Mutating a minibinder against the exosporium leader peptide

The target was the exosporium leader peptide from Bacillales.

Target sequence, possibly a single domain of the protein: MGKFLDAQTSQNASYRDSISIPVTTTPVLFGSLGLNTAGAGANLRVEFTFTATLSSLAAILTPVNIEIYRGTGVGRVLVYSAQQTLPIAGLGVASETIISLSGADFNPPAPNNFLVYQAFISIPGGIVIAPTRTGPESFFAAAFSD

Starting minibinder sequence: NNEAPLRREAEREQRQQERAQRRRAAGGAAAPLTEQEPEEIALDEKEAPQIQEELIQARYRQVQQQNQQEQRGGRRHQ

Every structure and outcome described here was computed, and none came from a measurement.

1. R59Y, in the binder's second helix, was predicted to destabilize the complex. The arginine had formed a salt bridge with target D6, lain against target Q8 and F114, and hydrogen-bonded to the backbone of target G34. With tyrosine, the binder could not be placed reliably. A rigid, neutral ring may have been a poor substitute for a flexible chain with a polar tip. The starting design remained the parent sequence.

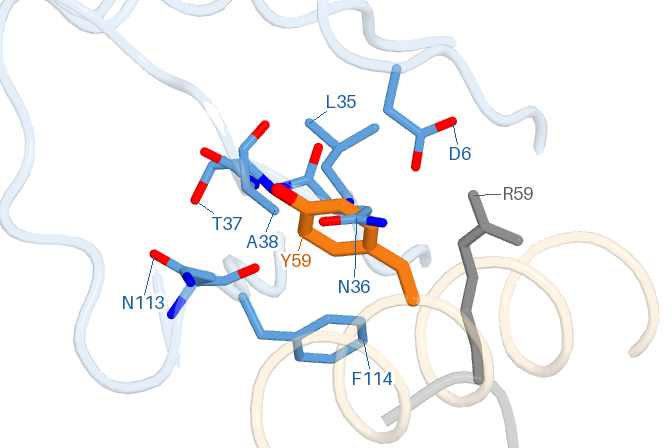
R59Y laid onto the parent's pose, with the old side chain in gray, the new one in orange and target residues, including D6, N36 and F114, in blue. Dashes in these pictures mark polar contacts in a single prediction; only those that persist from model to model count as bonds in the text.

2. Q66H, farther along the second helix, was expected to make little difference. The glutamine had only grazed target N36, and the histidine found no lasting partner. Elsewhere, binder E13 gained a hydrogen bond to target S14, and binder V63 and Q64 settled against target N113 and N112, respectively. These additions brought no clear advantage, and the mutation was not kept.

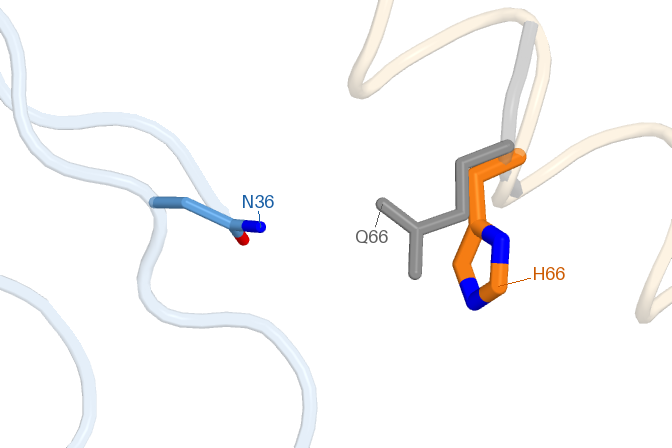
Q66H beside target N36.

3. The R59I mutant was expected to be a weaker binder. As with tyrosine, no dependable pose emerged, so its contacts could not be read. Isoleucine is shorter than arginine, branches near the backbone and has no side-chain hydrogen-bond donor. The two rejected replacements suggested that hydrophobic bulk alone did not suit the partly polar surface around target Q8 and F114.

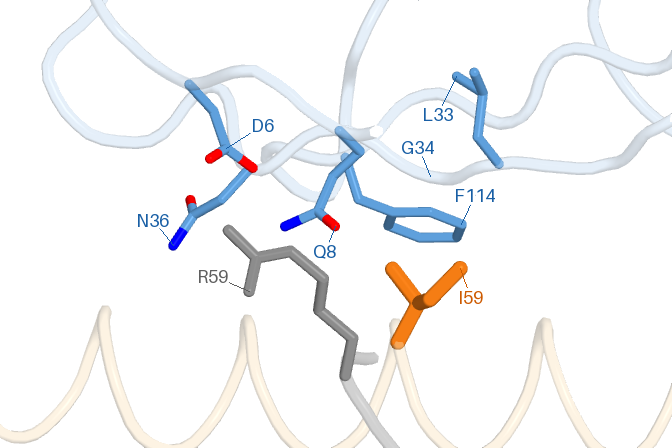
R59I with target D6, Q8, L33, G34, N36 and F114.

4. Q17A in the first helix and E45Q in the second were together predicted to stabilize the complex. The alanine still rested on target Y15, and the new glutamine on target I21. Binder R12 and Q16 gained hydrogen bonds to the backbone of target Q11 and S14, respectively, while binder V63 reached target N113. Removing a charge beside the hydrophobic target I21 may have contributed, but neither mutation was tried alone. The double mutant became the parent sequence.

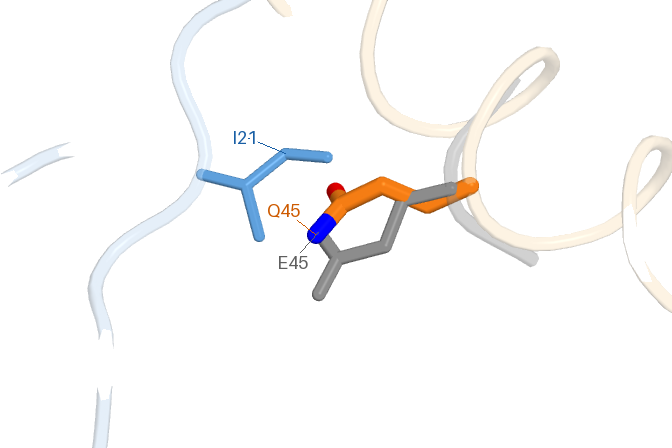
E45Q beside target I21.

5. Combining Y60E and V63A in the second helix was expected to hurt. Glutamate still touched target F114, but put a charge where an aromatic ring had been. The valine had met target N36, N113 and F114, whereas alanine reached only N36. Poorer hydrophobic cover for target F114 was a plausible cause, to which either mutation could have contributed. Both were discarded.

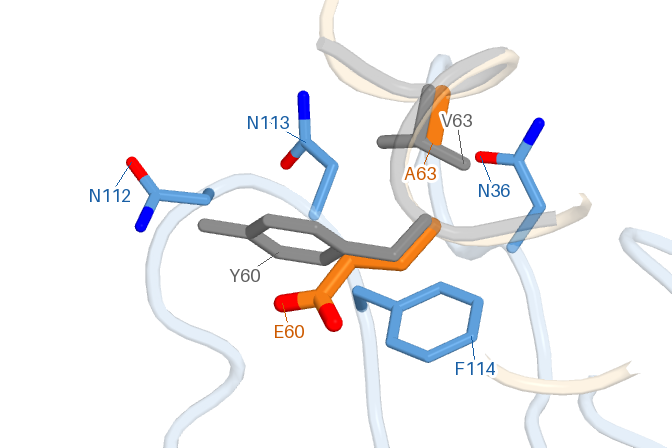
Y60E and V63A with target N36, N112, N113 and F114.

6. A mutant carrying D44L and E70Q, both in the second helix, was expected to bind more weakly. Neither position engaged the target consistently, before or after. Binder R12 and Q16 lost their hydrogen bonds to the backbone of target Q11 and S14, binder Q52 moved from target S10 to S32, and binder R59 gained contact with target G34. Any effect therefore seemed indirect and could not be assigned to either lost charge. The parent sequence was retained.

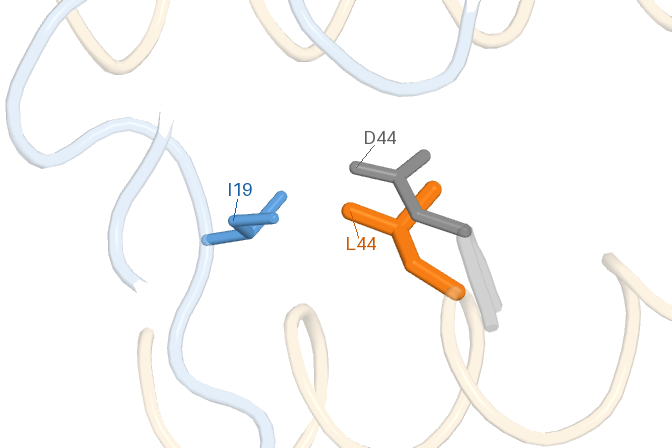
D44L shown with target I19.

7. A17D in the first helix, paired with N67Q in the second, was predicted to destabilize the complex. Aspartate gave up the alanine's contact with target Y15, perhaps because a carboxylate is a poor partner for an aromatic face. Binder N67 had hydrogen-bonded to target N113 and the backbone of N112. The longer glutamine bonded to the backbone of both, and also reached target N36 and A38. Meanwhile, binder Q16 lost its bond to target S14, and binder V63 left target N113. The effects of the two mutations could not be separated, and neither was kept.

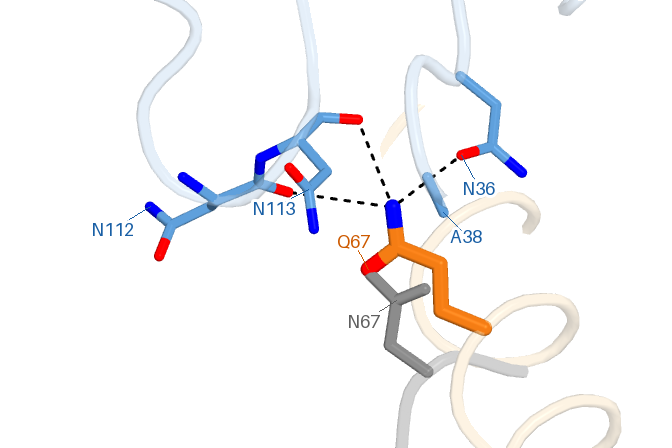
N67Q with target N36, A38, N112 and N113, the old binder laid onto the new pose.

8. A29H, in the loop between the helices, was expected neither to help nor to hurt. The alanine had used its backbone to hydrogen-bond with target D17, whereas histidine lay against target R16 and bonded there instead. The exchange appeared roughly even, and alanine stayed.

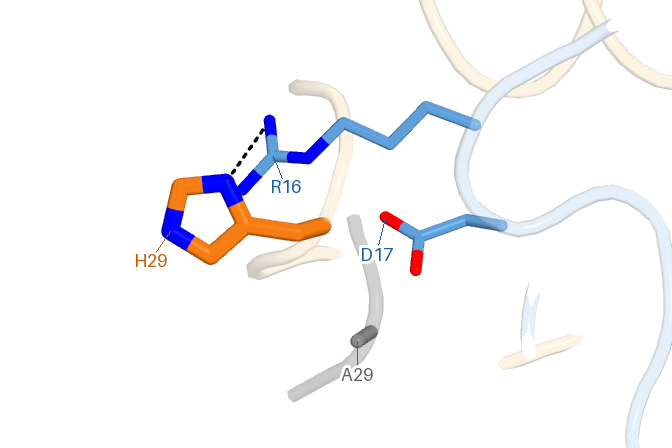
A29H with target R16 and D17.

9. With A48G in the second helix, the predicted stability of the complex was about the same. Alanine had only brushed target N12, and glycine made no persistent contact. The methyl group apparently contributed little to the interface. The parent sequence was left as it was.

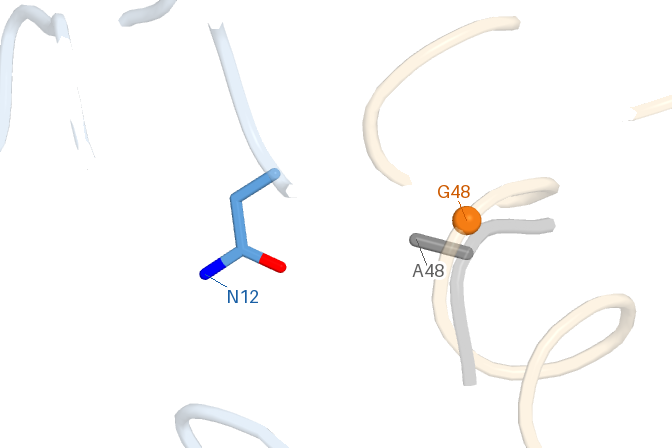
A48G beside target N12.

10. Q45V was expected to give a weaker binder. The glutamine, in the second helix, had rested against target I21, but the valine mutant yielded no trustworthy pose. Although valine might seem a natural partner for isoleucine, both glutamate and glutamine had been accommodated here. This suggested a need for their longer reach, or for their greater compatibility with a helix. Glutamine was retained.

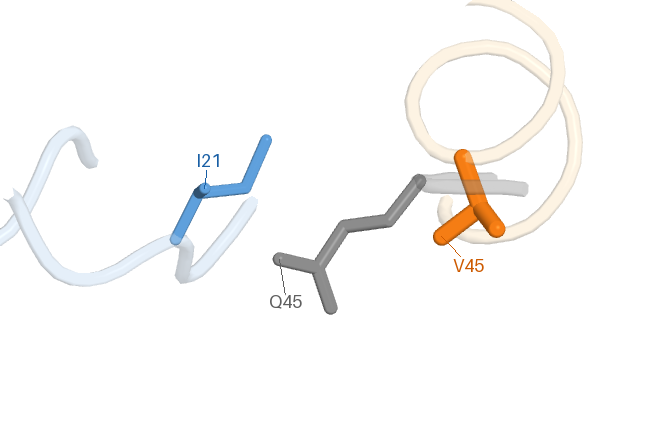
Q45V beside target I21.

11. E9Q, in the first helix, was expected to help. Glutamate had made only glancing contact with target Q11, whereas glutamine hydrogen-bonded to its backbone. An amide can donate a hydrogen bond to a backbone carbonyl, which a carboxylate cannot, and this probably explained the gain from a side chain of nearly the same size. The mutation was carried forward.

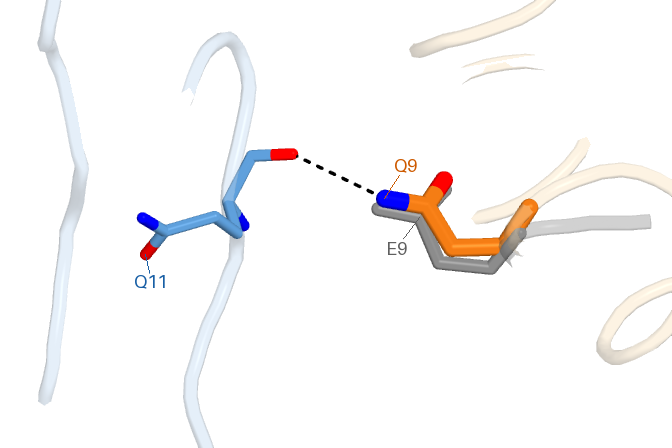
E9Q beside target Q11.

12. N2L, at the start of the first helix, was predicted to stabilize the complex. Neither asparagine nor leucine held any sustained contact with the target. Elsewhere, binder Q45 gained a hydrogen bond to the backbone of target S20, and binder R59 exchanged its salt bridge with target D6 for a hydrogen bond to target Q8. Leucine may have favored the helix, but local contacts did not explain the result. This mutant became the parent sequence.

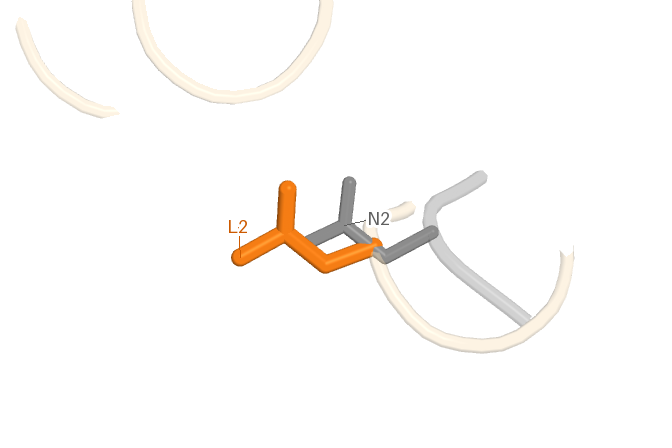
N2L, with no target residue near enough to be drawn.

13. The first-helix mutation Q16Y was expected to hurt. Glutamine had hydrogen-bonded to the backbone of target N12 and S14 while lying against target A13 and Y15. Tyrosine touched target A13, S18 and I19 but made neither bond. Adjustments elsewhere, including a bond from binder E13 to the backbone of target S14, apparently did not compensate for the missing amide. The mutation was dropped.

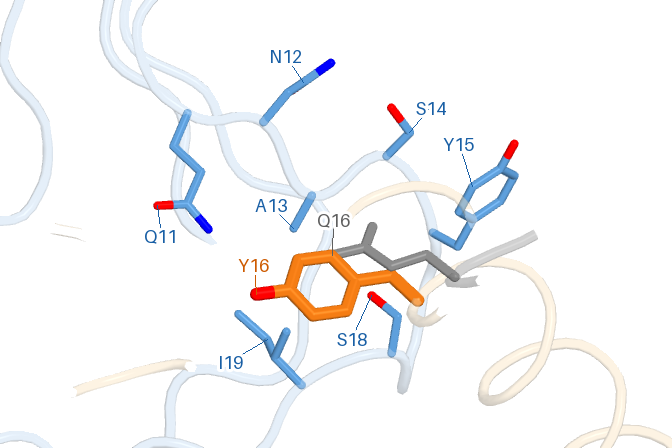
Q16Y among target residues including N12, A13, S14, Y15, S18 and I19.

14. V63Y, in the second helix, was predicted to make the complex less stable. Valine had fitted against target N36, N113 and F114. Tyrosine reached target A38 and hydrogen-bonded to target N113, but no longer touched F114. Nearby, binder N67 lost its bonds to target N112 and N113, and farther away binder Q45 released target S20 while binder R23 gained a bond to target D17. The ring may have been too large to sit on target F114 without disturbing its neighbors, so the parent sequence, with valine, seemed the better fit and was kept.

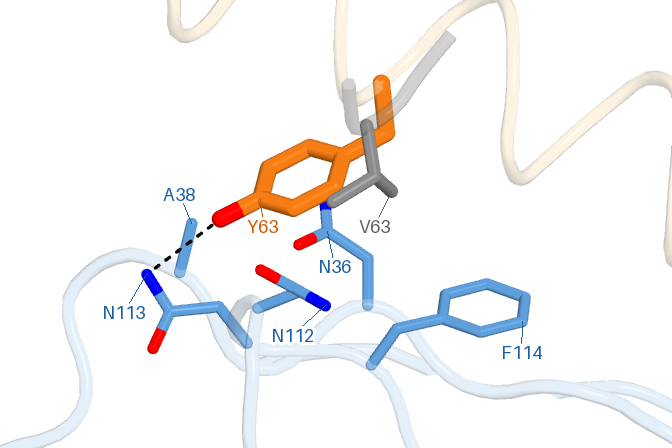
V63Y with target N36, A38, N112, N113 and F114.

15. The loop mutant A29Y was expected to bind about as well as the parent sequence. By this stage the alanine only skimmed target R16 and D17, and tyrosine found no regular partner. Binder R23 gained a salt bridge with target D17 but also approached the like charge of target R16. Binder P32 met target D17, while binder R19 and I41 lost contacts with target S18 and I19. Gains and losses seemed to cancel, and the mutation was not adopted.

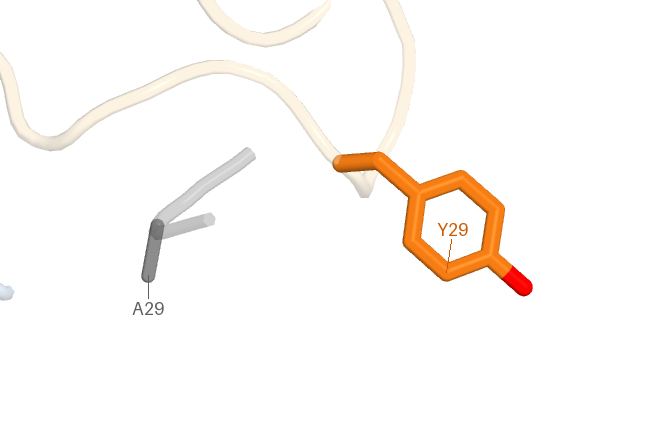
A29Y, with the old binder laid onto the new pose and no target residue close enough to be drawn.

16. P49A, in the second helix, was expected to produce a stronger binder. Neither residue made lasting contact with the target. Binder L33, in the loop, came to rest on target S20, while binder Q45 lost its bond to that residue's backbone. Proline lacks the backbone hydrogen needed for regular helical bonding, so alanine may have allowed a better-formed helix, although the contacts alone did not establish this. The mutation joined the parent sequence.

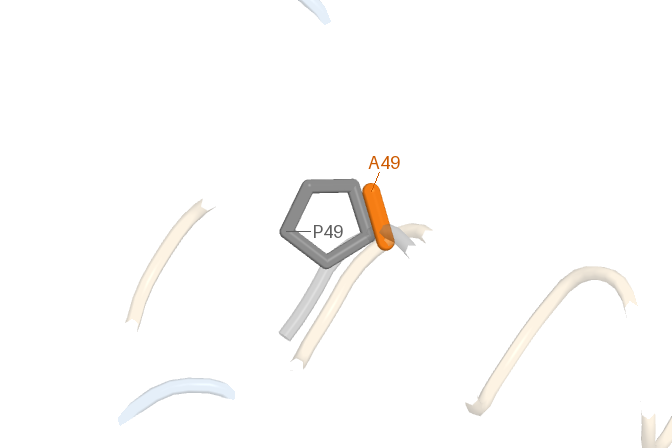
P49A, with no target residue near enough to appear.

17. I41V, early in the second helix, was predicted to destabilize the complex. Isoleucine had stretched across target I19, S20 and I21, whereas valine scarcely reached S20. Binder Q16 gained a contact with target S18, but shortening the side chain by a single carbon appeared to have uncovered a useful hydrophobic patch. Isoleucine was kept.

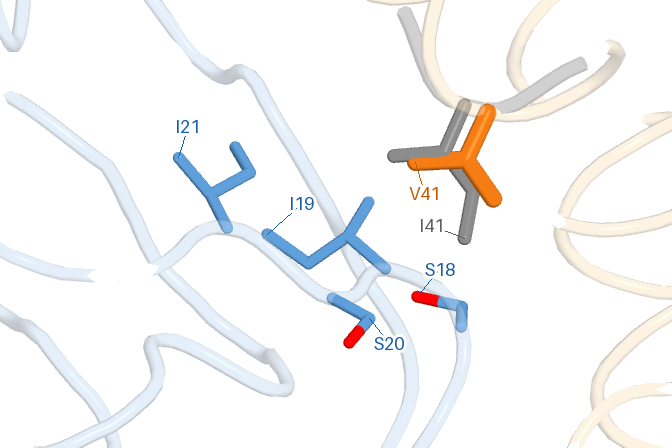
I41V with target S18, I19, S20 and I21.

18. A48I, also in the second helix, was expected to hurt. Isoleucine pressed against target N12, which alanine had hardly reached. At the same time, binder Q9 lost its hydrogen bond to the backbone of target Q11, and binder Q16 lost contact with target Y15. Since glycine had been tolerated here, the likely problem was extra bulk disturbing the seating of the first helix. The mutation was rejected.

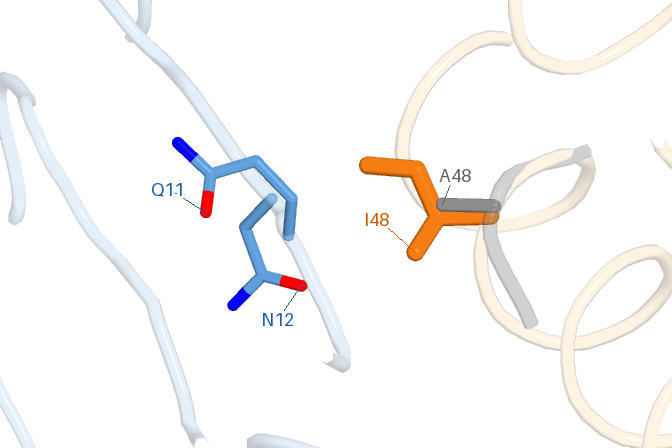
A48I with target Q11 and N12.

The best design overall was mutant 16, which carried N2L, E9Q, Q17A, E45Q and P49A. It was expected to be a far stronger binder than the starting design, and its interface was predicted with confidence.

Final sequence: NLEAPLRRQAEREQRQAERAQRRRAAGGAAAPLTEQEPEEIALDQKEAAQIQEELIQARYRQVQQQNQQEQRGGRRHQ

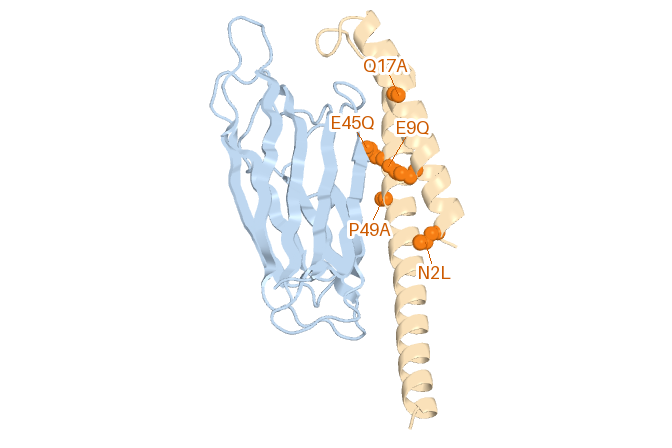
The whole final complex, with the target in pale blue, the binder in pale orange and the side chains that differ from the start as orange spheres.

Against this target, the predictions favored a first helix that offered hydrogen bonds to the backbone between target Q11 and S18. The long polar side chains of binder Q9, R12, Q16, R19 and R23 did this work, with glutamine preferred over glutamate at position 9 and over tyrosine at position 16. The small binder residues A17 and A20 lay against target Y15.

On the second helix, the predictions favored side chains with enough reach for target I19 to I21: isoleucine at position 41 and glutamine at position 45, each preferred over valine. Binder I56, R59, Y60 and V63 surrounded target F114, with binder N67 bonding to target N112 and N113 alongside. Position 63 suited a medium-sized hydrophobic residue. Position 59 suited arginine better than either hydrophobic replacement, although its salt bridge to target D6 appeared dispensable. Away from direct contact, the helix-forming residues leucine and alanine were favored at binder positions 2 and 49, while loop position 29 tolerated change.

The predictions argued against bulky replacements at binder positions 16, 48 and 63, where new contacts came at the expense of existing ones. They also cautioned against acidic residues facing target Y15 or F114, though that evidence came only from double mutants.